Engineer: A phenylalanine on one of the target's helices sits amid a cluster of binder side chains. The target is an HK97 gp10 family phage protein from Coprococcus, possibly just one domain of it.

Target sequence: MKNKATEIVNEIKSRGKEALSKVMEFWGVKQKLENIRDKIRGGISETNETLARIEGFAEGMTASNDMFVNSFRMLMGKERKNYKDNMFVKIDSSVLKGPWEWQKKVYQSLEHHIDVAIDKLRPLFA

Starting design, an 84-residue minibinder: SEEEVRRINRRRLRRFKRRLRRIIRTVKRDGGGGSVLAQTVLFRAKYVLENIDEVDPSNDKVDKLEKMVEGLERLAAKAIKAAQ

Predicted starting complex, target first:
Amino acid sequence: MKNKATEIVNEIKSRGKEALSKVMEFWGVKQKLENIRDKIRGGISETNETLARIEGFAEGMTASNDMFVNSFRMLMGKERKNYKDNMFVKIDSSVLKGPWEWQKKVYQSLEHHIDVAIDKLRPLFA
Amino acid sequence: SEEEVRRINRRRLRRFKRRLRRIIRTVKRDGGGGSVLAQTVLFRAKYVLENIDEVDPSNDKVDKLEKMVEGLERLAAKAIKAAQ
């Protein structure tokens, strides 16, 4: 009787150790995936900052063009024009942004696949 | 005389037209395919060229326009250099 009870308790302890070892292994994989995802999110943030700088530079040059136009209009004896309605050609930044927009799409795709992989590991910890 | 000044300055304006056309041609050819600098120079040069006949050929106006054209030439050189 006592030997059977001890055997049952030891079996339960052994299965518990196996389950814990498997959980620790998957937790380690989940942590690595989360670290990689954090690096990718950092890359997306840096890409967004670069896109914003390109766009801001183009907007600044557009405003500078409006000032140039008004300086020339003064030479012609004409009134200054209002820049708000964009009577002048805007500087197009889309050519410069293209490679960075592609890089962002790649990072977002990778982030999604990693999110899916992490989500598949989540039930192991319930 | 005032008539002689205007005649000299109209000749200067014709030379500015040639310089502006050269800026447009060279930046289109060598300026980096729509870079921000190239777009800036092309817009400004085209705008001046399209409206230059409205500039009064007085010394004051033509001298100021010459400075603007010289500035555009420097900016064009920068756009071309940046594309290399």
């Amino acid at each position: 009787m006592k030997n059977k009870a001890t055997e049952i308790v030891n079996e339960i302890k052994s299965r518990g150790k196996e389950a814990l070892s498997k959980v620790m292994e998957f937790w380690g994989v989940k942590q690595k995936l989360e670290n990689i995802r954090d690096k990718i999110r950092g890359g997306i943030s840096e890409t967004n900052e670069t896109l914003a700088r390109i766009e801001g530079f183009a907007e600044g040059m557009t405003a500078s063009n409006d000032m140039f136009v008004n300086s020339f209009r003064m030479l012609m004896g004409k009134e200054r024009k209002n820049y708000k309605d964009n009577m002048f050609v805007k500087i197009d930044s889309s050519v410069l942004k293209g490679p960075w927009e592609w890089q962002k799409k790649v990072y977002q795709s990778l982030e999604h696949h990693i999110d899916v992989a992490i989500d598949k590991l989540r039930p192991l910890f319930a | 005389s005032e008539e002689e000044v205007r005649r000299i300055n109209r000749r200067r304006l014709r030379r500015f037209k040639r310089r502006l056309r050269r800026i447009i041609r060279t930046v289109k050819r060598d300026g980096g395919g729509g870079s921000v600098l190239a777009q800036t120079v092309l817009f400004r040069a085209k705008y001046v060229l399209e409206n230059i006949d409205e500039v009064d050929p007085s010394n004051d106006k033509v001298d100021k326009l010459e400075k603007m054209v010289e500035g555009l030439e420097r900016l064009a050189a920068k756009a071309i250099k940046a594309a290399q």

How do they meet?

Analyst: That residue is target F72, in a largely hydrophobic patch with M61, F68 and L75, which the binder covers with its second and third helices. All structures and binding effects here come from computation, with nothing measured.

Engineer: What do the binder edits F43R, R44Q and M68G do in the first trial?

Analyst: They rank worse than the start, and no reliable bound arrangement emerges. Binder F43 loses the ring that lies against target V69 and F88, R44 gives up its hydrogen bonds to target S64 and N65, and glycine leaves nothing to cover target F68 and F72. Any of these could hurt.

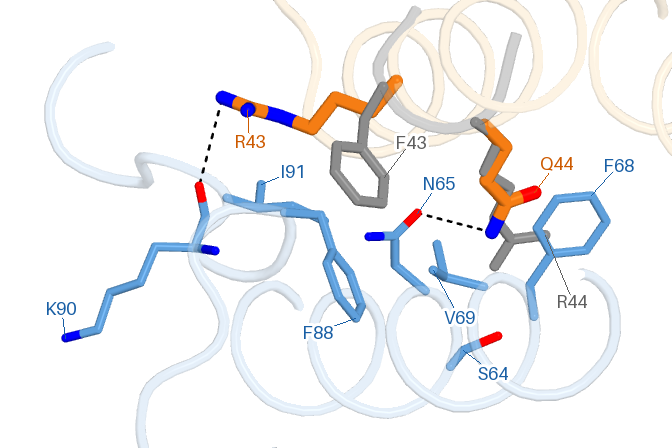
F43R and R44Q near target S64, N65, F68 and F88, with old side chains gray, new ones orange and target residues blue. Here and below, any dashes link polar atoms that lie close in one sampled model; the text goes by what most predictions agree on, which may be fewer bonds.

Engineer: And R44F with K61Y?

Analyst: The calculation strongly disfavors them and cannot place the binder with confidence. Phenylalanine cannot make R44's hydrogen bonds, though the tyrosine in helix 3, beside target L75, may share the blame.

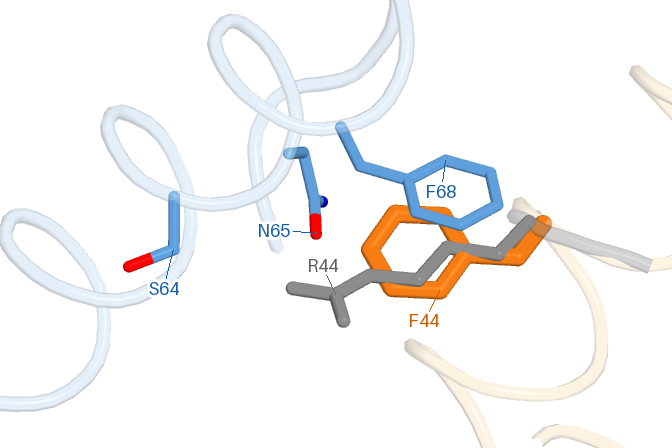
R44F beside target S64, N65 and F68.

Engineer: How about T40S and N51F?

Analyst: That pair is predicted to stabilize the complex and becomes the working design. Binder S40 still touches target M61 and adds a hydrogen bond to N65. At the end of helix 2, F51 meets target F72 and M76 as asparagine did, but a nonpolar ring probably suits them better. Binder Y47 also gains a hydrogen bond to target R73.

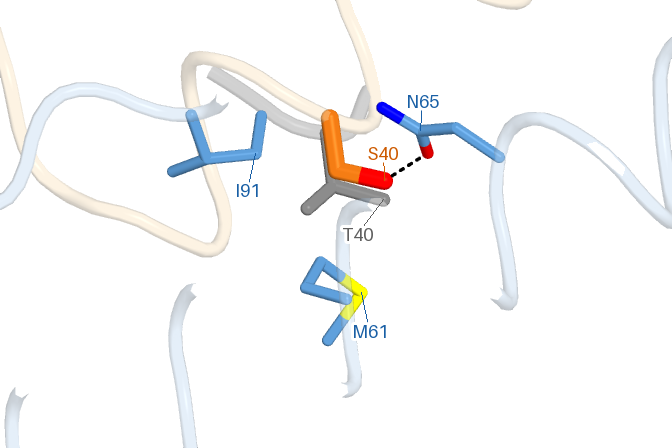
T40S among target M61, N65 and I91.

Engineer: What comes of G34W and R44Y?

Analyst: They rank far worse than the working design, with no dependable model of the complex. Binder G34 only grazes target D92, and tryptophan may strain its loop. Tyrosine can hydrogen-bond, but its rigid ring may fit poorly where arginine reaches target S64 and N65.

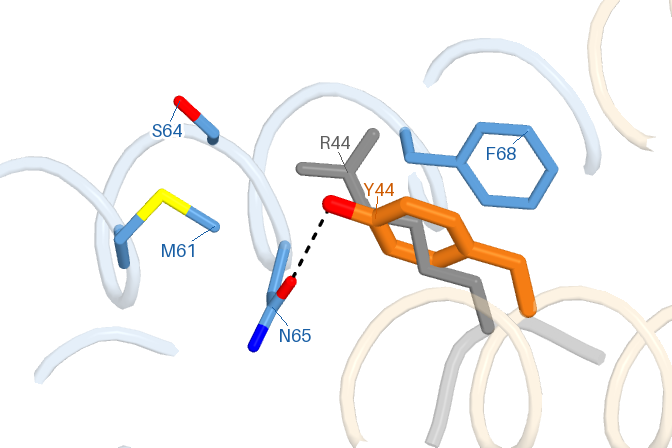
R44Y near target S64, N65 and F68.

Engineer: Suppose R44F comes with V55Y and L72Y.

Analyst: The set is computed to be highly unfavorable, and its placement is uncertain. Besides losing R44's polar contacts, it puts big rings where binder V55 meets target F72 and binder L72 meets target F68, so crowding is plausible.

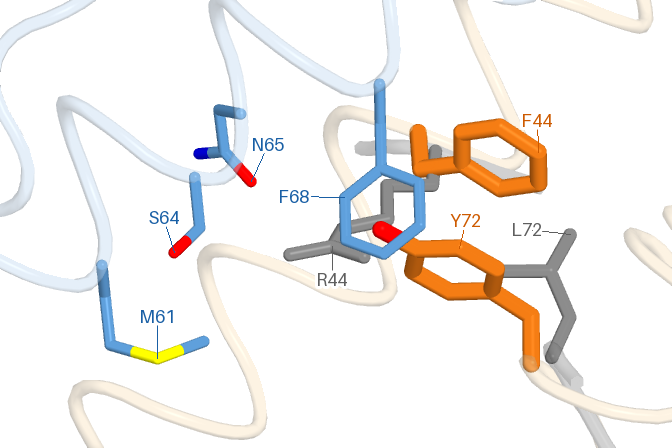
R44F and L72Y around target S64, N65 and F68.

Engineer: What about S40R, R44L and V48L?

Analyst: These are heavily disfavored, again without a trustworthy structure. Arginine may be too long for binder S40's spot by target M61, leucine at 44 cannot hydrogen-bond, and leucine at 48 adds bulk against target F68 and F72.

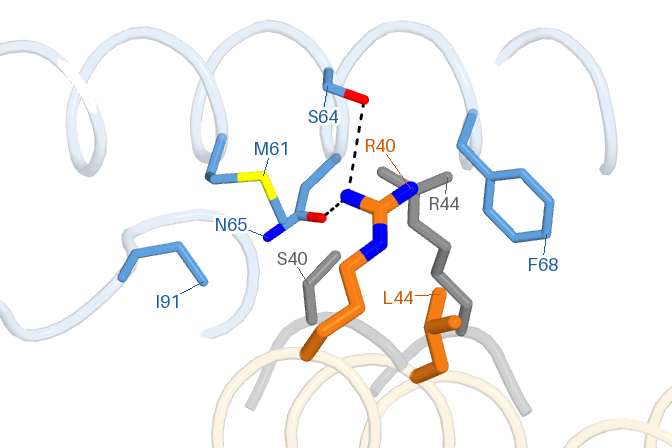
S40R and R44L by target M61, S64, N65 and F68.

Engineer: How do V36I, R44K and L72V fare?

Analyst: They rank better, and all three enter the working design. Binder I36 keeps valine's hydrophobic neighbors, target F57, A58, M61, I91 and L96, perhaps filling the space more fully. K44 retains the positive charge and the hydrogen bond to target S64, though not the one to N65. Binder V72 still reaches target F68. No edit can be credited alone.

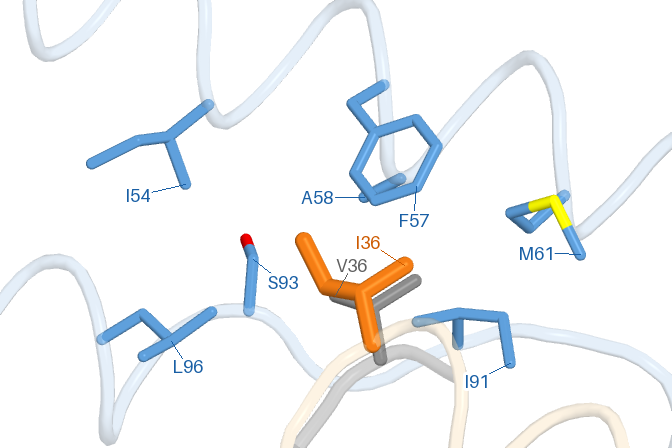
V36I among target F57, A58, M61, I91 and L96.

Engineer: Take S35D, Q39E and Y47K.

Analyst: They are predicted to destabilize the complex greatly, leaving its geometry unresolved. Binder Q39 hydrogen-bonds to the backbone of target D92, an acidic residue that could repel glutamate. Lysine removes Y47's ring from target V69 and F72. Binder S35 has no lasting contact to lose.

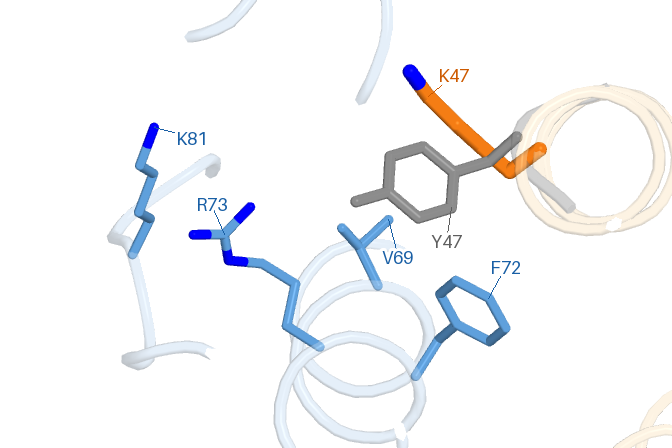
Y47K near target V69, F72 and R73.

Engineer: Where do F43A, I52V and E54G land?

Analyst: They rank worse. Binder F43 spans target N65, V69, F88 and V89, whereas alanine reaches only V89. Glycine removes binder E54's salt bridge to target K78, while binder residue 52 only brushes target F72 either way. The first two losses are the likelier causes.

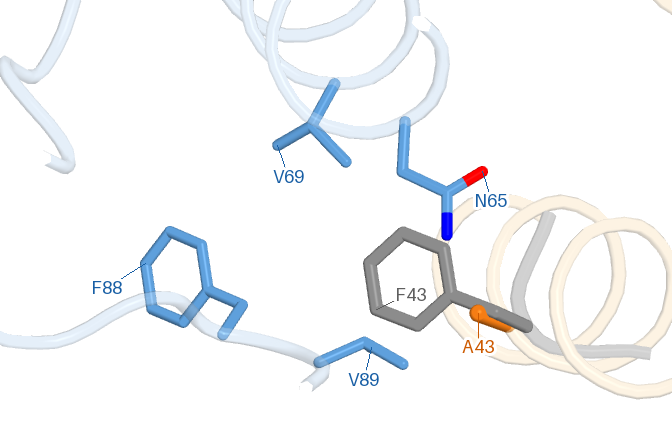
F43A facing target N65, V69, F88 and V89.

Engineer: And V48W with L65F?

Analyst: The calculation disfavors that pair sharply and finds no convincing fit. Binder V48 and L65 both already touch target F72, so larger rings may push the surfaces apart.

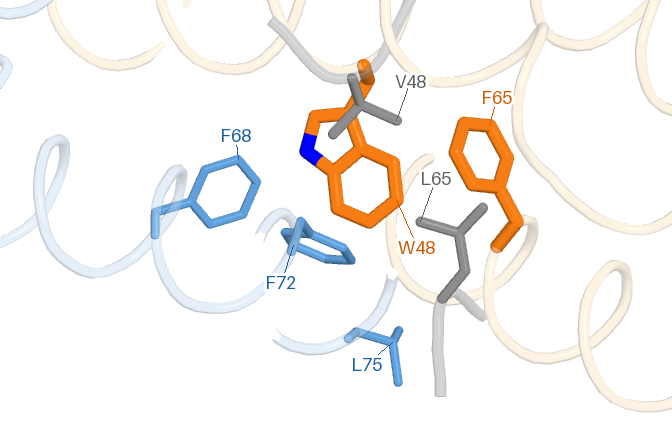
V48W and L65F near target F68, F72 and L75.

Engineer: What happens with G33P and V48A?

Analyst: The pair is computed to be favorable and joins the working design. Binder A48 keeps valine's contacts with target F68 and F72, and its smaller size may let the helix settle closer. P33 only skims target V95 and L96, but could stiffen the binder's loop. Their shares can't be separated.

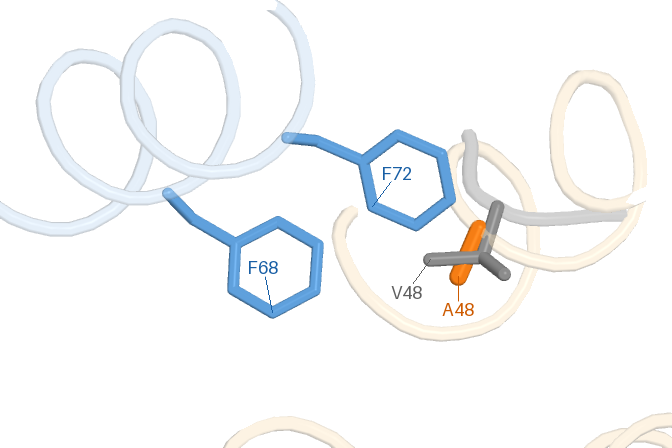
V48A against target F68 and F72.

Engineer: How do Y47F and I52N compare?

Analyst: They rank worse. Binder residue 47 stays on target V69 and F72 but trades F88 for Y83, and N52 remains at the fringe of F72. Binder E54 loses its salt bridge to target K78, though new backbone hydrogen bonds form nearby. These mixed changes don't clearly explain the result.

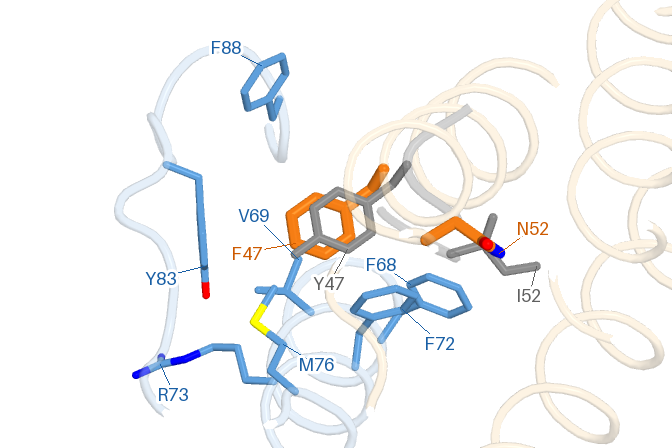
Y47F and I52N near target V69, F72, Y83 and F88.

Engineer: Consider S40K, K61R and V72I.

Analyst: Together they are predicted to be strongly destabilizing. Binder R61 gains a hydrogen bond to the backbone of target L75, and binder I72 stays on target F68. But K40 lacks serine's hydrogen bond to target N65, and binder I36 loses target A58, I91 and L96. The long lysine may lift that end of helix 2.

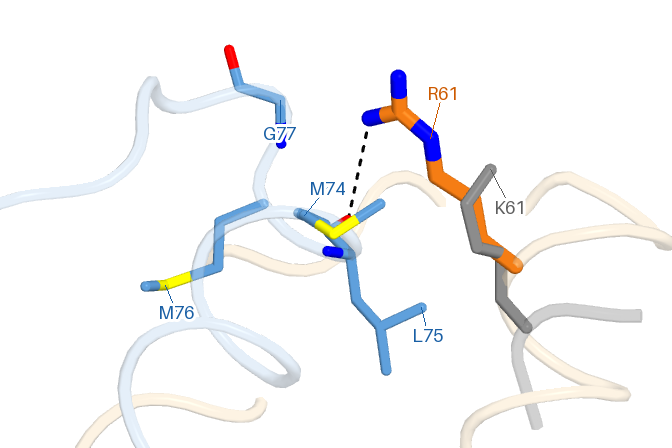
K61R beside target M74, L75 and M76.

Engineer: What of Q39R and F43L?

Analyst: The calculation disfavors them. Binder R39 stays on target I91 but loses glutamine's hydrogen bond to the D92 backbone. Leucine keeps only target F88 among F43's partners, suggesting that a broad ring matters as well as hydrophobicity.

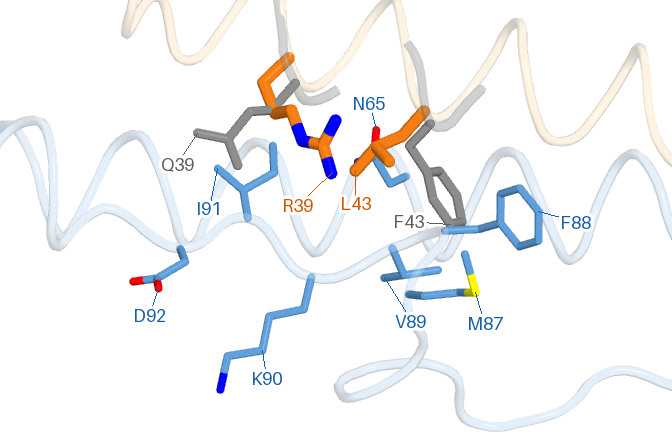
F43L and Q39R near target F88, V89, I91 and D92.

Engineer: And I36K, F43I and A48Y?

Analyst: They rank far worse, and no bound structure is credible. Lysine brings charge into binder I36's hydrophobic pocket, isoleucine removes the ring at 43, and tyrosine may crowd target F68 and F72.

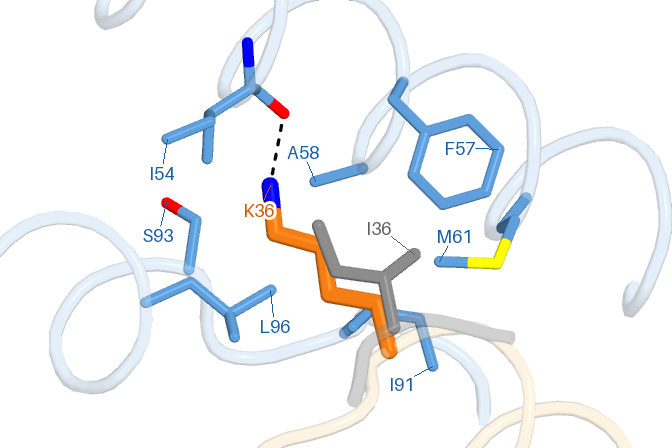
I36K among target F57, M61, I91 and L96.

Engineer: What about I36F with A48F?

Analyst: That is computed to be very unfavorable. Binder F36 adds target I54 and S93 to its neighbors, and F48 still meets target F68 and F72. Yet binder S40 leaves target M61, and K44 loses its hydrogen bond to target S64. The rings may prop up the helix between them, outweighing the added contacts.

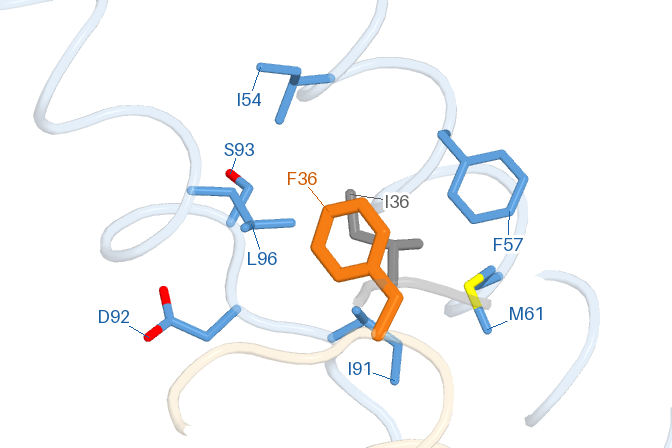
I36F among target I54, F57, M61, S93 and L96.

Engineer: Which design is best overall?

Analyst: The one carrying G33P, V36I, T40S, R44K, V48A, N51F and L72V. It ranks far better than the start, with a confidently predicted interface.

Final sequence: SEEEVRRINRRRLRRFKRRLRRIIRTVKRDGGPGSILAQSVLFKAKYALEFIDEVDPSNDKVDKLEKMVEGVERLAAKAIKAAQ

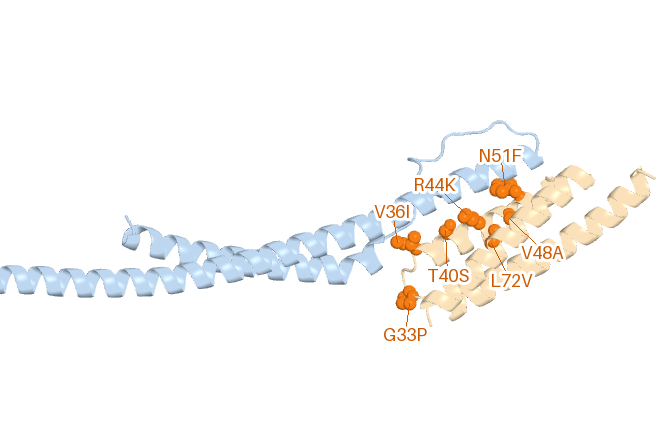
The final complex, with the target pale blue, the binder pale orange and side chains that differ from the start as orange spheres.

Engineer: So what does this target want from a binder?

Analyst: Every trial combines edits, so preferences at single positions are inferences. The predictions favor a closely fitted helix 2, with isoleucine at 36 in the pocket by target F57 and M61. Aromatics suit binder 43, 47 and 51, covering target F88, V69, F72 and M76. Small residues suit binder 40 and 48: serine by target N65, and alanine against target F68 and F72.

Among polar contacts, they favor glutamine at 39 for the target's D92 backbone, lysine or arginine at 44 for target S64, and glutamate at 54 for target K78. Binder V55, L65, M68 and V72 complete the nonpolar cover over target F68, F72 and L75.

The calculation disfavors designs with long, charged side chains at binder 40, bulk at 48, uncharged replacements at 44, lysine or phenylalanine at 36, or no ring at 43.